A β-sheet with exposed edges poses a double chemical problem: its backbone needs hydrogen-bond partners, while the oily side chains on its face need cover despite the charged residues around them. The site considered here, on tRNA-intron lyase, is such a surface. All structures and binding effects described are predicted by a model, and none is an experimental observation.

The target sequence: MIKAYIHGDKVIVWDRNSAKKLFNEGYFGKLREDRLELSLFEAFYLQEKGKISVYLGDKKLTLKEFYEYCKKNDYRFHFRYVVYRDLRDKELPTKTGLKFGCDFRVYERGVHPLKRGKKSVREHTKWVVFCVPEGFKFSFQELARAVRLAHTIRAQMLWAVVSKDEKVKYFQVKFFKP

The starting minibinder: KKITPEFKAGNIEFEIDEDGNLDIILSFDNYDVTFSDFDSDDYEFSASSDDDDLSVKFKTKDGDIYEIRVLDF

Residues numbered up to 73 are the binder's, and all higher numbers mentioned are the target's. Binder strand 4 pairs with the target backbone at Phe138, while strand 7 and the tail beyond it run along Tyr170 to Phe176. Each variant is made from, and compared with, the best so far, called the working design.

The first variant, Asp62→Arg/Tyr66→Arg/Glu67→Gly/Phe73→Met, brings a large predicted loss. It has no reliable pose, so only the old contacts can guide us. Tyr66 lay against the target's Phe140, Ala144, Val147 and Phe175, a nonpolar patch unlikely to welcome arginine. Glycine may also loosen the strand where Glu67 paired with Lys174.

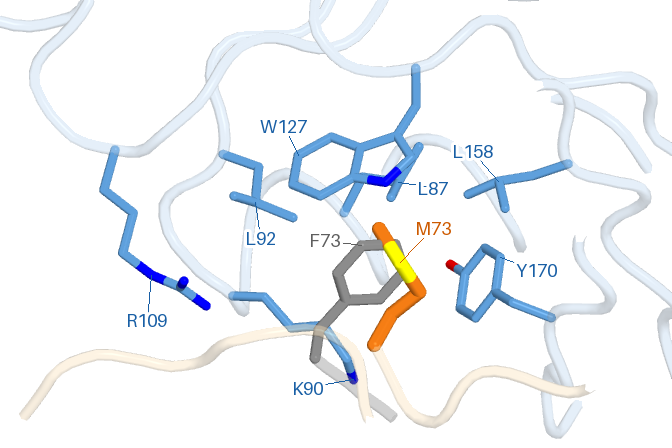
Phe73→Met near target Leu87, Trp127 and Tyr170, with the old side chain gray, the new one orange and target residues blue. The close-ups each come from a single predicted structure, whose polar contacts are dashed; the text goes by what most predictions agree on, which may be fewer bonds.

With Glu67→Thr/Leu71→Gly/Phe73→Pro, the predicted effect is negative, and the binder's placement is again uncertain. Leu71 and Phe73 shared a hydrophobic patch around the target's Trp127 and Leu158. Glycine and proline would probably leave much of it uncovered.

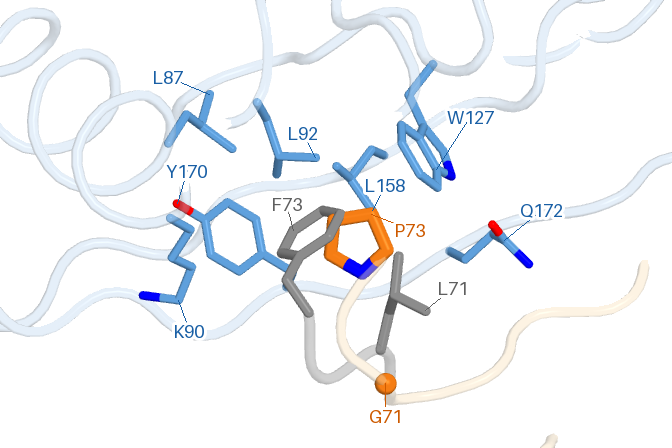
Phe73→Pro/Leu71→Gly, overlaid on the earlier pose, with target Trp127, Leu158 and Tyr170.

Tyr43→Ile/Glu67→Gln scores level with the working design. Ile43 gives up the tyrosine's contact with target Phe140, while Tyr66 gains one with Leu143. Gln67 keeps the hydrogen bond to Lys174, which runs between backbones and needs no particular side chain.

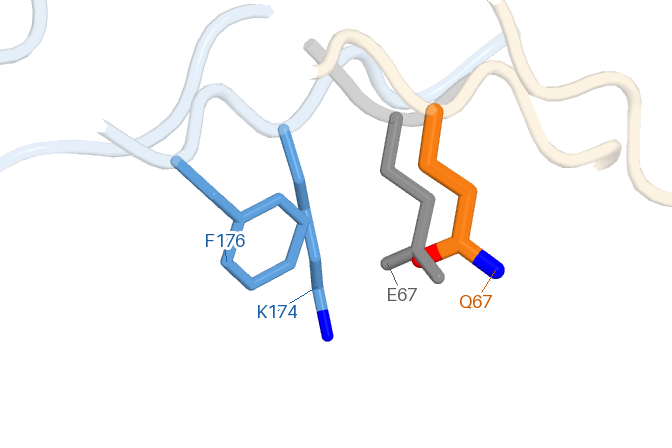
Glu67→Gln beside target Lys174 and Phe176.

Phe35→Leu leaves predicted affinity essentially unchanged. The ring touched the target's Phe138 and Trp159, whereas leucine touches Leu143 and Trp159. An aliphatic side chain apparently serves as well here.

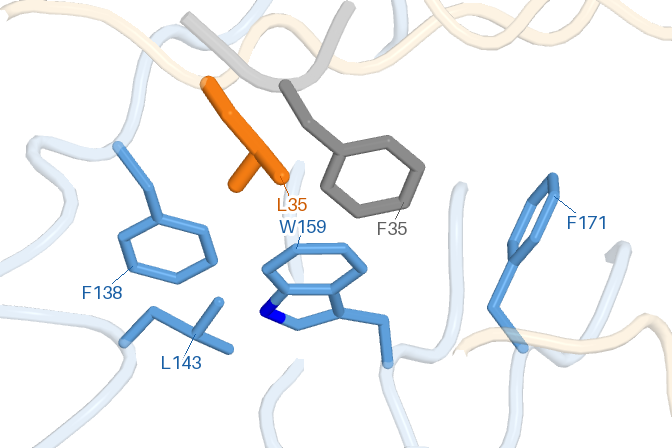
Phe35→Leu among target Phe138, Leu143 and Trp159.

For Phe35→Tyr/Tyr43→Trp/Tyr66→Lys/Leu71→Phe, predicted affinity decreases sharply, and no dependable pose emerges. Lysine would bring charge to the nonpolar patch under Tyr66, and three enlarged side chains may crowd their neighbours. These effects cannot be separated.

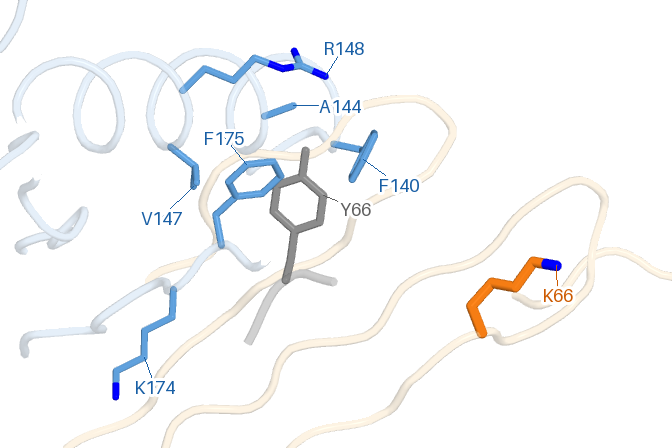
Tyr66→Lys, overlaid on the earlier pose, near target Phe140, Val147 and Phe175.

Phe73→Leu produces neither a predicted gain nor a loss. Leucine no longer reaches the target's Leu87 or Leu158, but still rests on Lys90, Leu92, Trp127 and Tyr170. Partial hydrophobic cover seems sufficient.

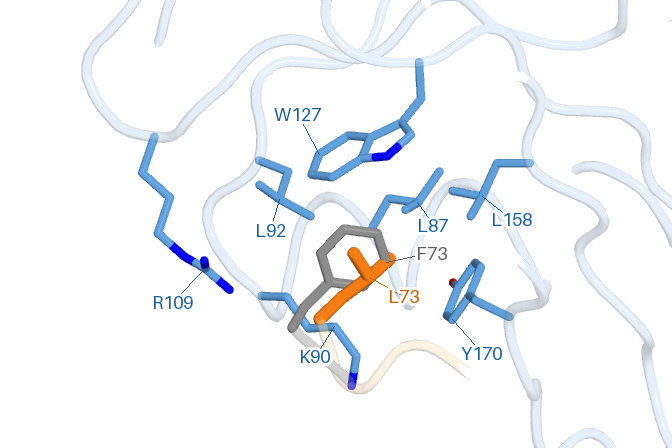
Phe73→Leu with target Lys90, Leu92, Trp127 and Tyr170.

The predicted effect of Ser36→Ala is neutral. Alanine retains the backbone hydrogen bond to target Phe138, adds another to Phe140 and touches Lys137. The serine hydroxyl appears dispensable, and extra contacts evidently need not improve a design.

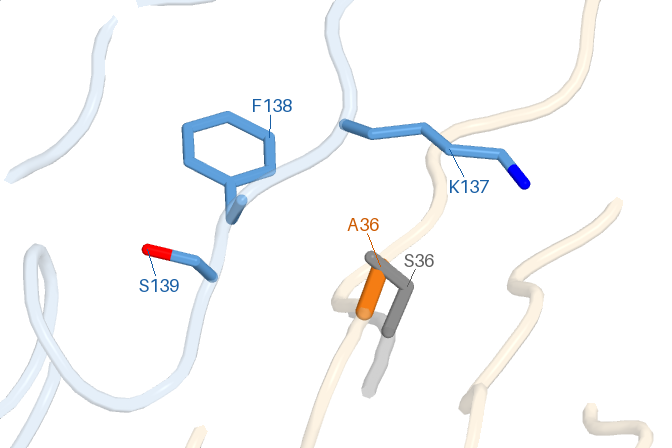
Ser36→Ala alongside target Lys137, Phe138 and Ser139.

Tyr43→Leu/Tyr66→Phe/Ile68→Glu/Phe73→Glu scores below the working design, with its position on the target unresolved. The glutamates are the likeliest cause: Ile68 sat on Phe171 and Val173, Phe73 on the Trp127 patch, and stripping water from a carboxylate is costly.

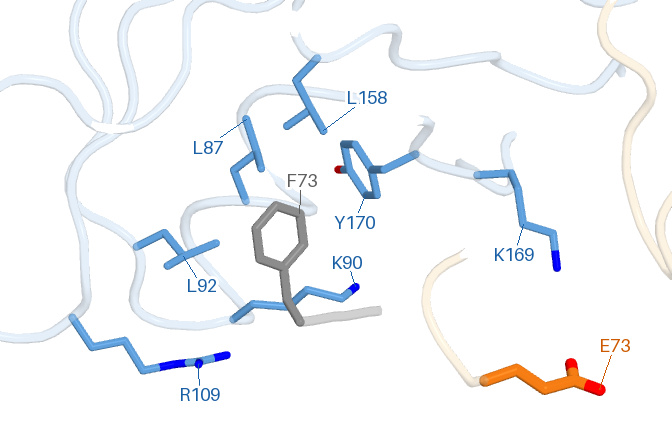
Phe73→Glu, overlaid on the earlier pose, near target Leu87, Leu92 and Tyr170.

Asp64→Tyr makes no appreciable difference to predicted affinity. Tyrosine keeps the contact with target Phe175 and extends to Lys177. This end of the strand may be too peripheral to reward a ring. The starting sequence remains the working design.

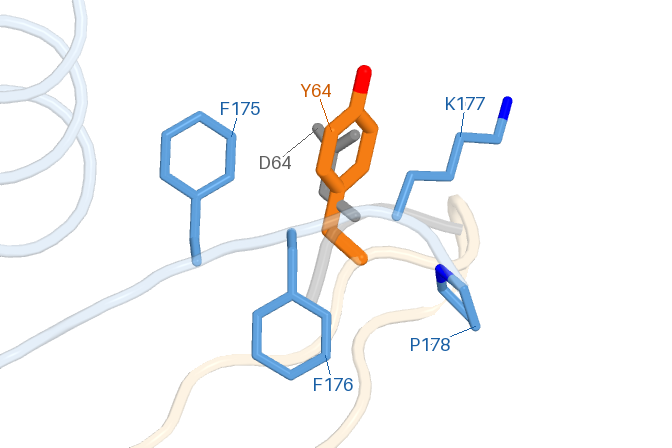
Asp64→Tyr beside target Phe175 and Lys177.

Phe38→Glu/Tyr43→Asp/Phe73→Lys scores far below it, and the model finds no convincing arrangement. Phe38 and Tyr43 both covered target Phe140. Making them acidic while charging position 73 plausibly spoils two hydrophobic patches at once.

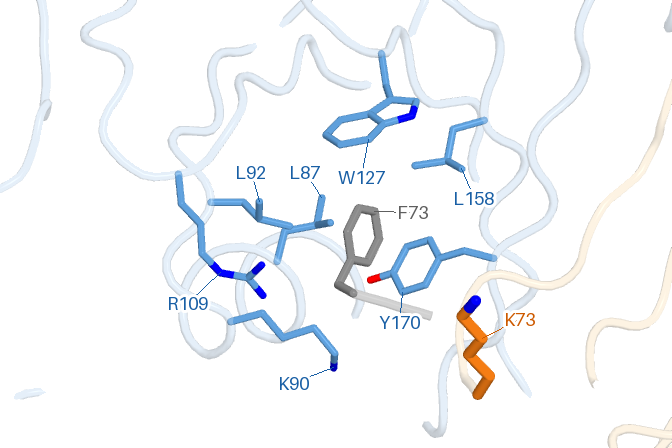
Phe73→Lys, overlaid on the earlier pose, with target Lys90, Leu92 and Trp127.

Phe35→Leu/Arg69→Asp/Val70→Thr gives a predicted gain and becomes the working design. Asp69 preserves the backbone bond to target Gln172 and forms a salt bridge with Lys174, which arginine could not do. Thr70, branched like valine, stays on Phe171. The binder also shifts: Asn11 and Ile12 reach Phe171, Phe28 leaves it, and Leu35 has no consistent contact. Since Phe35→Leu alone was neutral, the strand 7 mutations probably matter, though neither is isolated.

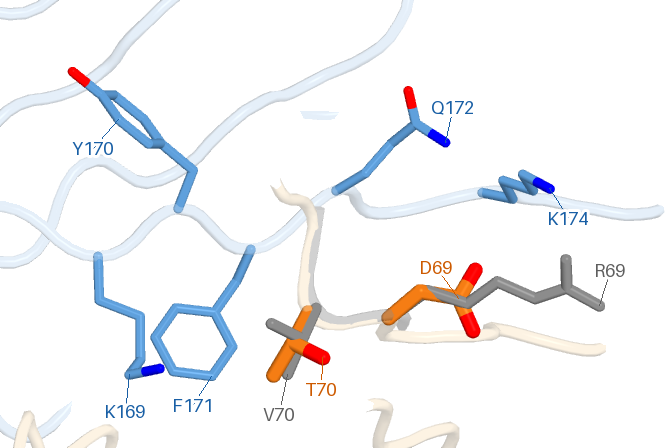
Arg69→Asp/Val70→Thr opposite target Phe171, Gln172 and Lys174.

Adding Val33→Ile/Phe73→Leu leaves predicted affinity about where it was, and the pair is not kept. Neither valine nor isoleucine at 33 touches the target steadily in this pose, and Leu73 makes the same reduced contacts as before. The Asp69 salt bridge disappears without evident cost, a caution against crediting it for the preceding result.

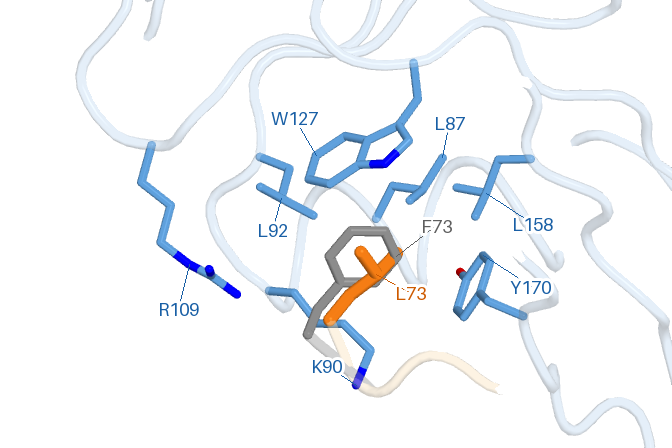
Phe73→Leu near target Leu92, Trp127 and Tyr170.

With Asp23→Glu/Tyr31→Gly/Val33→Ile/Phe73→Leu, predicted affinity increases, and all four mutations are carried forward. Asp23 merely touched target Lys137, whereas the longer Glu23 forms a salt bridge. Gly31, replacing a tyrosine that had lost steady contact, just grazes Glu134, and Leu73 remains on the Trp127 patch. The pose moves again, seating Ile33 on Phe138, Trp159, Val161 and Phe171, and returning Phe28 to Phe171 in place of Asn11 and Ile12. Asp32 now bonds to the Gly135 backbone but lies close to the like charge of Glu134. As the mutations at 33 and 73 were neutral by themselves, Glu23 or Gly31 probably contributes, perhaps by letting Ile33 settle.

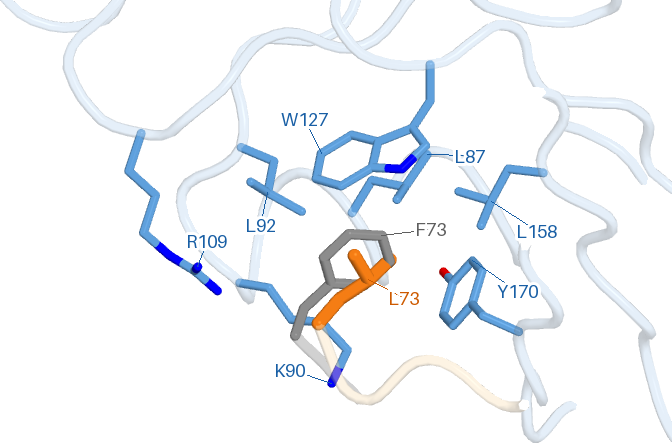
Phe73→Leu against target Lys90, Leu92, Trp127 and Tyr170.

The predicted effect of Asp32→Ser/Thr70→Glu is strongly negative. Ser32 keeps the Gly135 bond without the repulsion, and Glu70 retains the threonine's contacts with target Lys169 and Phe171 while adding a salt bridge to the lysine. However, binder Asp52 loses its hydrogen bond to Lys169, and Leu54 comes off Phe171. A carboxylate against that ring may cost more than the salt bridge repays.

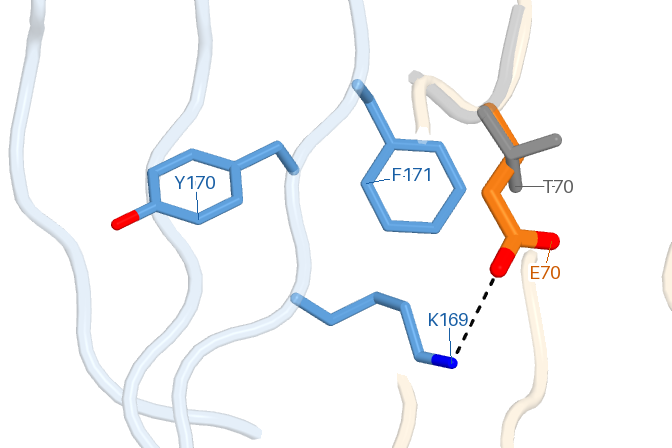
Thr70→Glu beside target Lys169 and Phe171.

Asp32→Ser alone scores above the working design and replaces it. The backbone bond to target Gly135 survives, the unfavorable pairing with Glu134 is gone, and Leu26 gains contact with Phe171. Relief of charge repulsion is the natural explanation. The comparison also assigns the previous loss to Thr70→Glu.

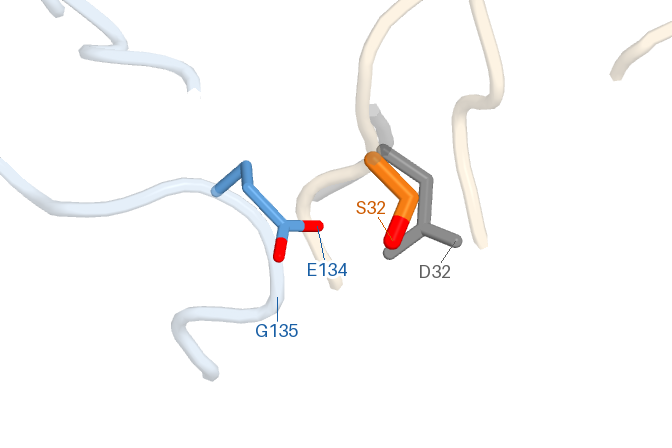
Asp32→Ser next to target Glu134 and Gly135.

For Tyr43→Phe/Phe58→Leu the predicted effect is positive, and both mutations are kept. Phe43 stays on target Phe140 without the hydroxyl, while Leu58 withdraws from that ring and only brushes Leu143. Nearby, Phe38 gains Ser139 and Leu143, and Leu35 trades Phe138 and Leu143 for Trp159. The cluster may pack more comfortably, but the contacts do not settle why, or which mutation matters.

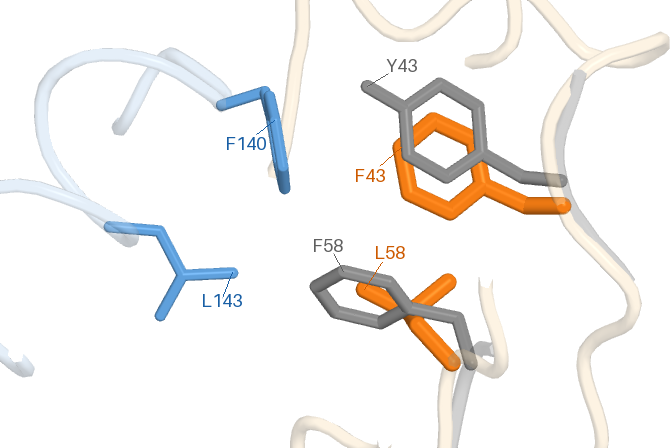
Phe58→Leu/Tyr43→Phe around target Phe140 and Leu143.

This variant is the best overall, scoring far above the start with a confidently predicted interface: KKITPEFKAGNIEFEIDEDGNLEIILSFDNGSITLSDFDSDDFEFSASSDDDDLSVKLKTKDGDIYEIDTLDL

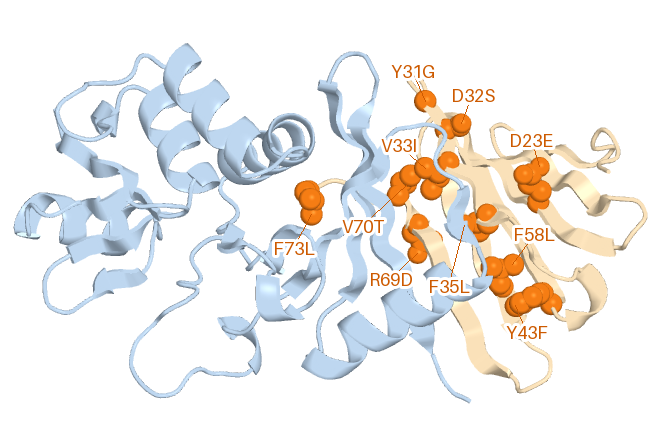
The final complex, with the target pale blue, the binder pale orange and side chains that differ from the start as orange spheres.

The predictions favor a binder that pairs with both target edges, through positions 32, 34 and 36 along Gly135 to Phe138, and through 65, 67, 69 and 71 along Tyr170 to Phe176. Between them, they favor hydrophobic cover: Leu26, Phe28, Ile33, Leu54 and Ile68 around Phe171, leucine or phenylalanine at 35 near Trp159, and rings at 38, 43 and 66 around Phe140. The Trp127 patch suits Leu71 with either leucine or phenylalanine at 73. Positions 36 and 64 tolerate some change.

At the rim, the favored design has Glu23 facing Lys137, Gly31, Asp69 near Lys174 and a small, uncharged residue at 70. The clearest things to avoid are an acid at 32, beside Glu134, and glutamate at 70, even though it forms a salt bridge. Charging the hydrophobic positions or cutting back Leu71 also accompanies predicted losses, although that evidence comes only from combined mutations.